# Nanobody variants against the bacterial ribonuclease VapC

Target, VapC: MIVVDTNTIAYLYLNSEKSAQAERLLQHEPHWLAPTLWKSEFRNVLALYLRKNLLTLDDALRIVRQAEALLQQNEYEVSSVQVLQLVAASDCSAYDCEFVALAKLRHIPLITADRKVLQAFPGIARSIEDFLG

Starting nanobody: EVQLVESGGRLVRTGGSLRLSCAASGLTSSGYIMSWFRQAPGKEREVVADILSGGGVTWHADFVKGRFTISRDNAKNTVYLQMNSLKPEDTAVYYCARLEISHFGGEEHWGQGTQVTVSS

Predicted starting complex, target first:
């Protein structure tokens, strides 16, 4: 099991240079966990595409349906206390610290490409490349 | 150029089974969704099932759950729709489609369709 951040989920559906890595990650470890915040963040990513007329509403709904199927029954609430303790110990946002808090609680790595998170939490956060070995 | 070619559509009896294939050629990338759509005469095209590139995540419409299964053979760049317990309501032209979304926007590719006819 691993915790993934919202950008790692987005790499599966919004083609980028990291899409191939994200697909290999999913093949290697199919059990992805995330805090429930991931849905709000993913919606905001899609909203940017909609505002720029880069995506139709119908296609955005197809994408969010797929992403929610991926995370089905693997979404968790996180403690405000744990999140704010991590915020106080780093320069990371409360949003980033939700993902770190879940990974810490479950004793599993957070997989992320976010350099700030990797630097702030090297005992918890790992890159896709480092995890795949 | 991406090209999608459906095959396998034919006449089958109610309760029968059929497997549709969609062979993809041209560009191959990650970060896209392959889909089966269908269109019956006089009706709007409707999505039947989706599969993520790489094959790991699927979705099926409620009206086909338990009867149809989307799958993918990555080595052959081919997407399948296994159709079981067929009903006359399943009679339609079935289309394969690819949706890819980049920073430049969404791009859709469509096959020509394959006819499925379910007799009573």
């Amino acid at each position: 099991m691993i915790v993934v951040d919202t950008n790692t989920i987005a790499y599966l559906y919004l083609n980028s240079e990291k899409s191939a890595q994200a697909e290999r990650l999913l093949q290697h470890e199919p059990h992805w966990l995330a805090p429930t915040l991931w849905k709000s963040e993913f919606r905001n990513v899609l909203a940017l595409y909609l505002r720029k007329n880069l995506l139709t509403l119908d296609d955005a709904l197809r994408i969010v349906r797929q992403a929610e199927a991926l995370l089905q029954q693997n979404e968790y609430e996180v403690s405000s206390v744990q999140v704010l303790q991590l915020v106080a110990a780093s320069d990371c946002s409360a949003y980033d610290c939700e993902f770190v808090a879940l990974a810490k609680l479950r004793h599993i790595p957070l997989i992320t490409a976010d350099r700030k998170v990797l630097q702030a939490f090297p005992g918890i956060a790992r890159s896709i490349e480092d995890f795949l070995g | 150029e991406v090209q999608l070619v459906e095959s396998g559509g034919r006449l089958v009896r109610t309760g029968g089974s059929l497997r549709l294939s969609c062979a993809a050629s041209g560009l191959t990338s990650s970060g896209y969704i392959m889909s089966w759509f269908r269109q019956a005469p006089g009706k709007e095209r409707e999505v039947v099932a989706d599969i993520l590139s790489g094959g790991g995540v699927t979705w099926h419409a409620d009206f086909v759950k338990g009867r149809f299964t989307i799958s993918r053979d990555n080595a052959k760049n081919t997407v399948y729709l296994q159709m079981n317990s067929l009903k006359p309501e399943d009679t339609a032209v079935y289309y394969c489609a690819r949706l890819e979304i980049s920073h430049f926007g969404g791009e859709e590719h469509w096959g020509q369709g394959t006819q499925v006819t379910v007799s009573s």

The site is mostly helical. Target residues Leu12, Tyr13, Leu14 and Ile63 offer hydrophobic surface, while Asn15, Glu23, Asp59, Arg62, Arg65 and Gln66 offer polar and charged partners. All structures and binding effects here come from computation, with nothing measured at the bench.

Numbering is sequential along each chain, not by an antibody scheme. Each design mutates the incumbent, the best nanobody so far, and is compared with it.

## CDR1 and CDR2

Gly31Val/Trp59Ser is expected to hurt badly. In the incumbent, Gly31 of CDR1 only grazes the target around Leu12, Tyr13 and Asn15, while Trp59 of CDR2 rests against target Arg65. Serine cannot supply that broad aromatic face, but the variant has no reliable pose, and neither mutation can be blamed alone.

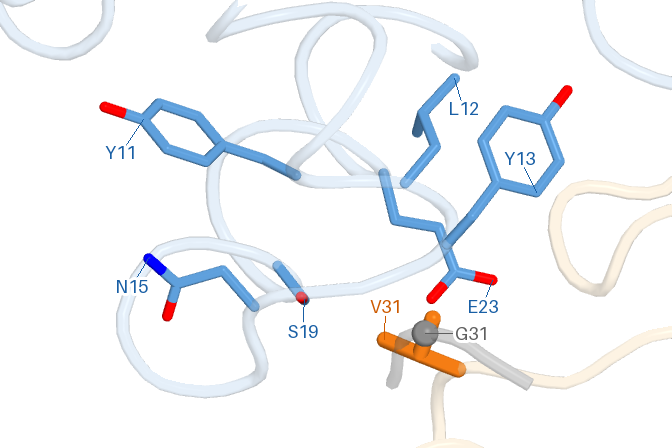
Gly31Val beside target Leu12, Tyr13, Asn15 and Glu23, with the old side chain gray, the new one orange and target residues blue. Each close-up shows one of several predicted models, with close polar atoms joined by dashes; some don't hold up in repeat predictions, and the text doesn't count them.

Ser30Asn is expected to make little difference and is not kept. Ser30 touches target Ser19 and Glu23 and makes a backbone hydrogen bond to target Asn15. Asparagine bonds to Glu23 instead and also reaches target Ala20, plausibly an even trade.

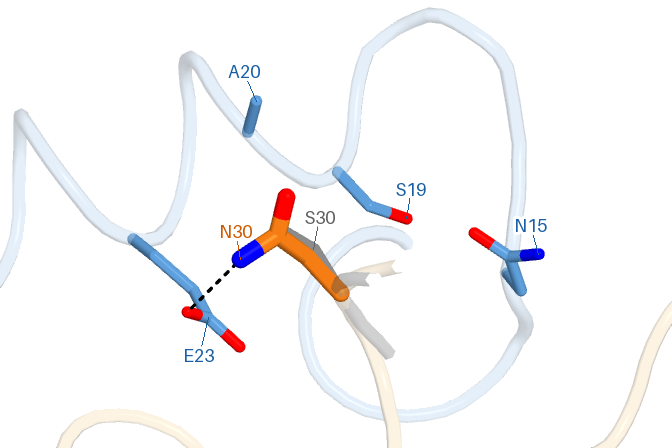
Ser30Asn with target Asn15, Ser19, Ala20 and Glu23.

Ser35Arg/Leu52Gly should hurt severely, according to the prediction. Ser35 hydrogen-bonds to target Arg62, and Leu52 lies against target Leu12 and Tyr13. No dependable complex emerges. Either a positive charge beside Arg62 or the loss of leucine's hydrophobic surface could be responsible.

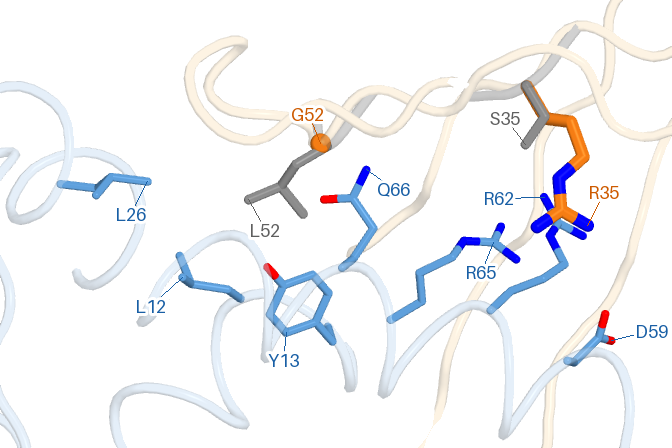
Ser35Arg/Leu52Gly laid onto the incumbent's pose, near target Leu12, Tyr13 and Arg62.

## CDR3 and the neighboring loops

Gly105Ser alone is expected to hurt greatly. This CDR3 glycine merely brushes target Leu54, so contacts do not explain why the variant cannot be placed with confidence. The loop may need a backbone shape that glycine adopts more easily.

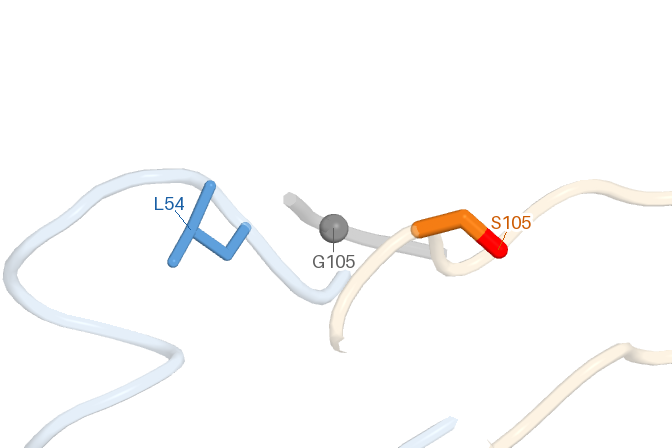
Gly105Ser superimposed on the incumbent's pose, beside target Leu54.

The next design, Ile33Phe/Ser53His, is expected to hurt badly. Ile33 fits against target Tyr13, Ile63 and Gln66, and Ser53 hydrogen-bonds to target Glu23. Both replacements bring larger rings that might crowd these contacts, though the pose is uncertain and their effects cannot be separated.

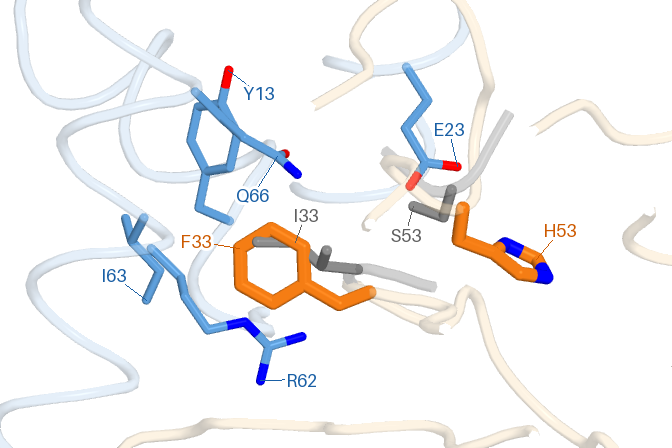
Ile33Phe/Ser53His among target Tyr13, Glu23, Ile63 and Gln66.

Gly31Gln/Trp59Pro is predicted to hurt heavily. It puts a long side chain where Gly31 sits close to the target and removes the tryptophan ring from target Arg65. Proline may also distort the nanobody's backbone. With no trustworthy pose, the cause stays open.

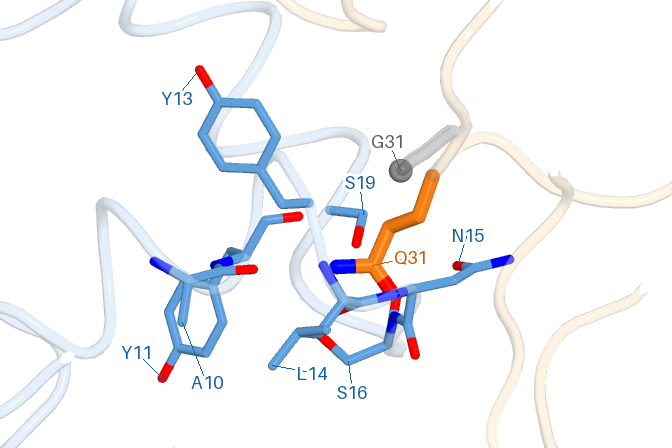
Gly31Gln laid onto the incumbent's pose, near target Tyr11, Tyr13, Asn15 and Ser19.

With Asp50Gly, a single CDR2 mutation is expected to hurt severely. Asp50 forms a salt bridge with target Arg65 and leans on target Gln66. Glycine has no side chain for either role, and the variant finds no convincing pose, suggesting that the aspartate is an anchor.

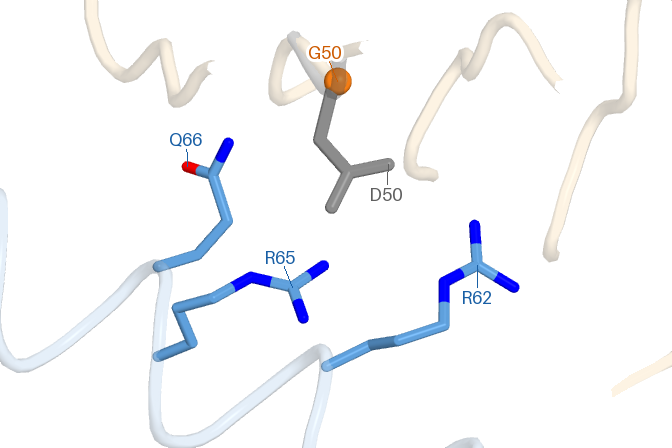
Asp50Gly overlaid on the incumbent's pose, with target Arg62, Arg65 and Gln66.

Ile101Leu is expected to hurt a great deal. Ile101 of CDR3 nestles among target Leu14, Tyr49, Leu55 and Ile63, and its backbone bonds to that of target Asn15. Leucine has the same volume but branches farther from the backbone. Shape is therefore a likely problem, although no reliable structure confirms it.

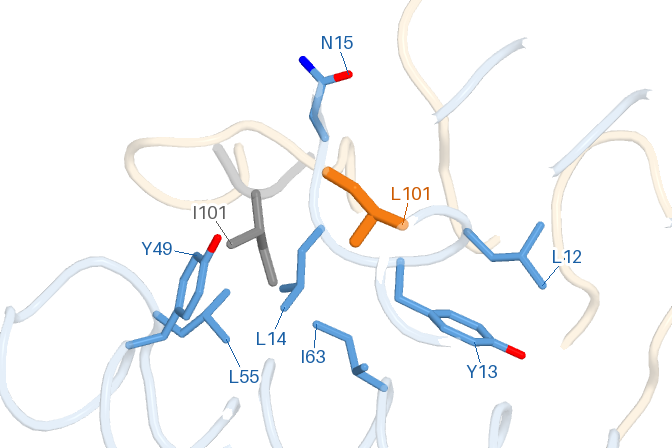
Ile101Leu among target Leu14, Asn15, Tyr49, Leu55 and Ile63.

In CDR2, Val57Gln is predicted to hurt badly. Valine contacts target Gln66 and Leu70, whereas the variant's placement is unresolved. A longer, polar side chain probably suits the surface by Leu70 poorly.

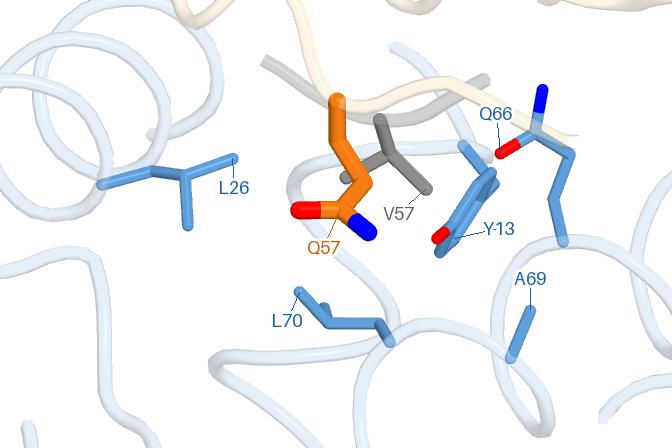
Val57Gln facing target Gln66, Ala69 and Leu70.

Ile101Val is expected to help, and this design becomes the incumbent. Valine retains the contacts with target Leu14, Tyr49, Leu55 and Ile63 and the backbone bond to target Asn15, so the partners alone do not explain the gain. Taken with the leucine result, it suggests a pocket that prefers a compact side chain branched at the beta carbon.

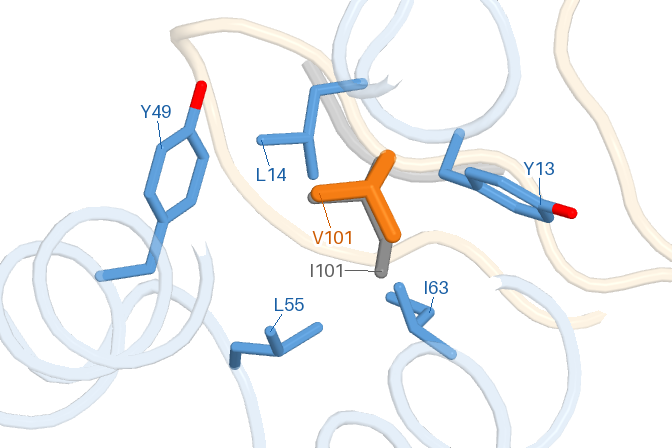
Ile101Val among target Leu14, Tyr49, Leu55 and Ile63.

One residue along, Ser102Arg is expected to hurt severely. Ser102 makes only glancing contact with target Asn15 and Tyr49, and the variant yields no credible complex. There may be too little room for arginine.

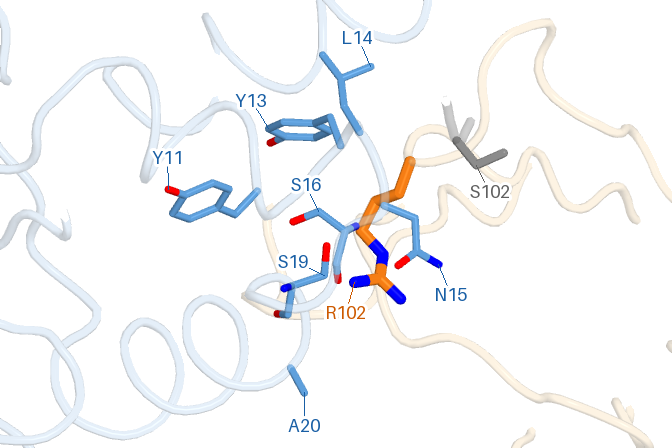
Ser102Arg laid onto the incumbent's pose, near target Leu14, Asn15 and Ser16.

Val57Ile is expected to hurt, so valine stays. In this incumbent, Val57 makes a backbone hydrogen bond to target Gln66 and touches target Ala69 and Leu70. Isoleucine keeps the bond and Leu70 but loses Ala69. Elsewhere, binder Asp50 loses its hydrogen bond to Gln66, and binder Glu108 comes against target Asp59. The extra methyl group may shift how the nanobody sits.

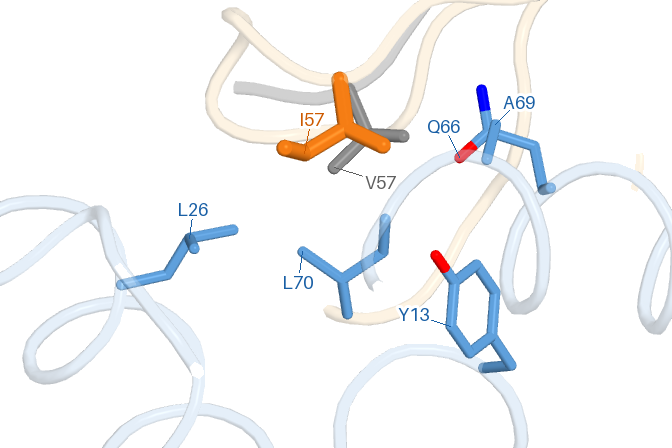
Val57Ile facing target Gln66, Ala69 and Leu70.

His103Ser is predicted to help and joins Val101 in the incumbent. Histidine skims target Asn15, Tyr49 and Leu54, and serine skims only the last two. Such faint contacts do not account for the gain, though a smaller residue might let CDR3 settle more easily.

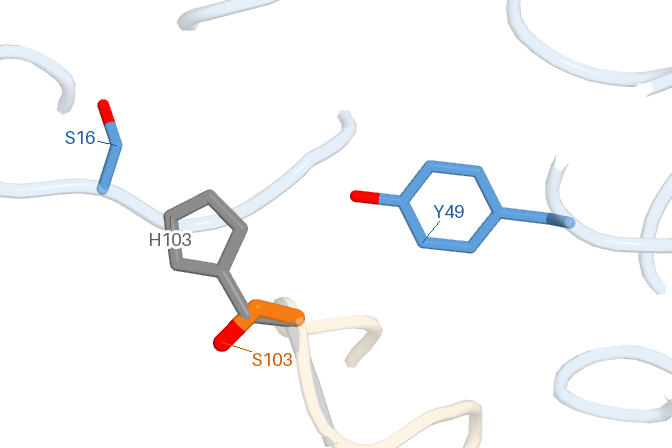
His103Ser near target Ser16 and Tyr49.

## Around target Glu23, Leu54 and Asp59

Gly31Val by itself is expected to hurt badly. Gly31 now makes a backbone hydrogen bond to target Glu23, and the variant has no well-defined pose. A branched side chain may disturb this arrangement of CDR1, at least with the other loops as they stand.

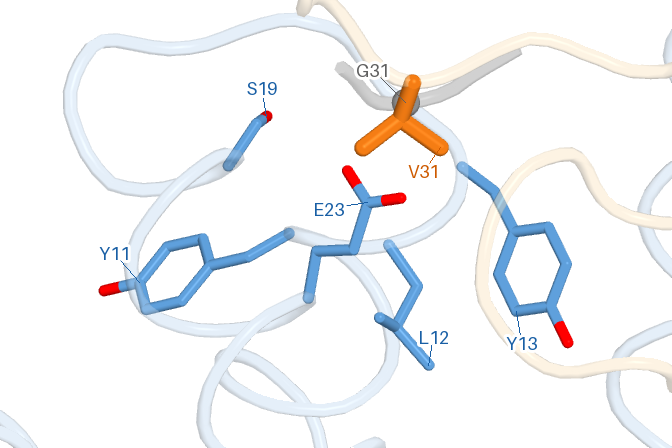
Gly31Val with target Leu12, Tyr13, Ser19 and Glu23.

Glu108Leu is expected to be roughly neutral and is not carried forward. Glu108 lies against target Asp59, like charge beside like. Leucine removes that repulsion but scarcely reaches target Asp59 or Arg62. Binder Val57 also loses target Ala69, and binder Val101 loses target Ile63, which may cancel any benefit.

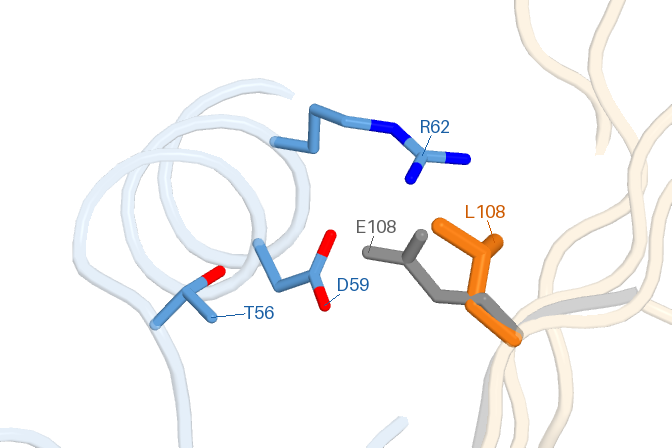
Glu108Leu near target Thr56, Asp59 and Arg62.

Together, Leu52Asn/Ser53Glu are expected to hurt greatly. Asn52 gives up leucine's packing against target Leu12 and Tyr13 for marginal contacts. Glu53 replaces serine's hydrogen bond to target Glu23 with a like-charge encounter, and binder Ser30 and Gly31 lose their hold on Glu23 as well. Lost hydrophobic contact and repulsion could both contribute.

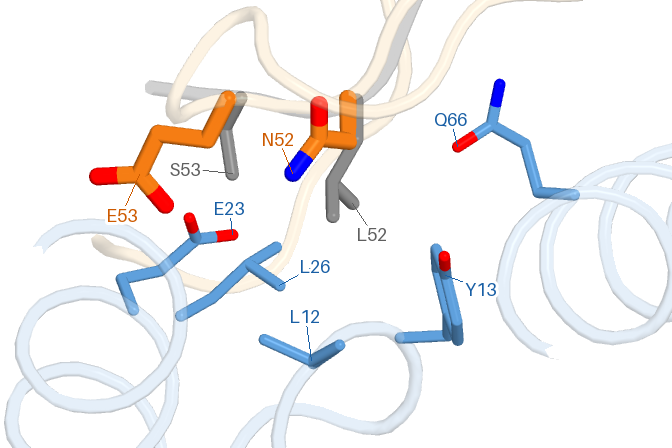
Leu52Asn/Ser53Glu with target Leu12, Tyr13, Glu23 and Leu26.

Gly31Val/Gly106Ala is expected to help, and both mutations are kept. Val31 exchanges glycine's backbone bond to target Glu23 for one to target Asn15, and settles against target Leu12, Tyr13, Asn15 and Ser19. Ala106 preserves the bond between its backbone and that of target Leu54. Binder Ser30 releases its contacts, while binder Val47 reaches target Arg65 and binder Val101 gains another backbone bond to Asn15.

Since Gly31Val alone fares so poorly on the same incumbent, its benefit appears to depend on Ala106. Alanine may stiffen CDR3 in a way that accommodates a rearranged CDR1, but Gly106Ala is not tested alone.

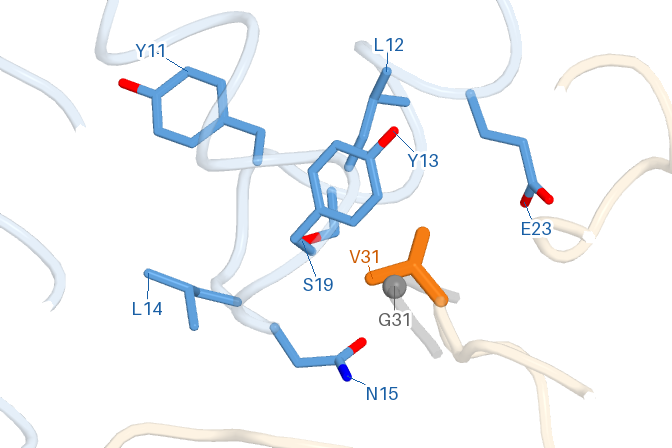
Gly31Val among target Leu12, Tyr13, Asn15 and Ser19.

## The whole interface

The best design carries Gly31Val/Ile101Val/His103Ser/Gly106Ala. It ranks far above the start in predicted binding, with a confidently modelled interface.

Its sequence: EVQLVESGGRLVRTGGSLRLSCAASGLTSSVYIMSWFRQAPGKEREVVADILSGGGVTWHADFVKGRFTISRDNAKNTVYLQMNSLKPEDTAVYYCARLEVSSFGAEEHWGQGTQVTVSS

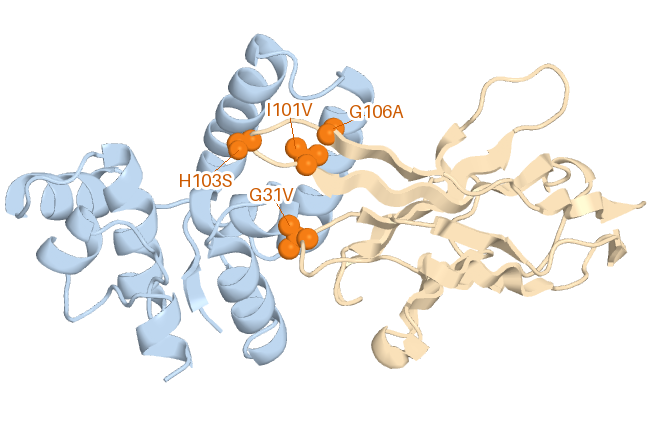
The final complex, with VapC pale blue, the nanobody pale orange and side chains that differ from the start as orange spheres.

The predictions favor closely fitted hydrophobic side chains on the binder: Val101 against target Leu14, Tyr49 and Leu55, Ile33 and Leu52 around target Tyr13, and Val57 by target Ala69 and Leu70. They also favor an acid at binder position 50 to pair with target Arg65. Binder Trp59 and Val47 flank that arginine, while binder Ser35, Phe37 and Leu99 meet target Arg62, though none of these five is tested singly.

In CDR3, which bonds to the target backbone at Asn15 and Leu54, the predictions favor small residues: serine at 102 and 103 and glycine at 105. Valine at binder position 31 is favored only alongside Ala106. They argue against leucine at 101, longer side chains at 57 and arginine at 102. On the weaker evidence of paired mutations, they also discourage stripping hydrophobic bulk from 52 or 59, adding rings at 33 and 53, and placing like charges beside target Glu23 or Arg62.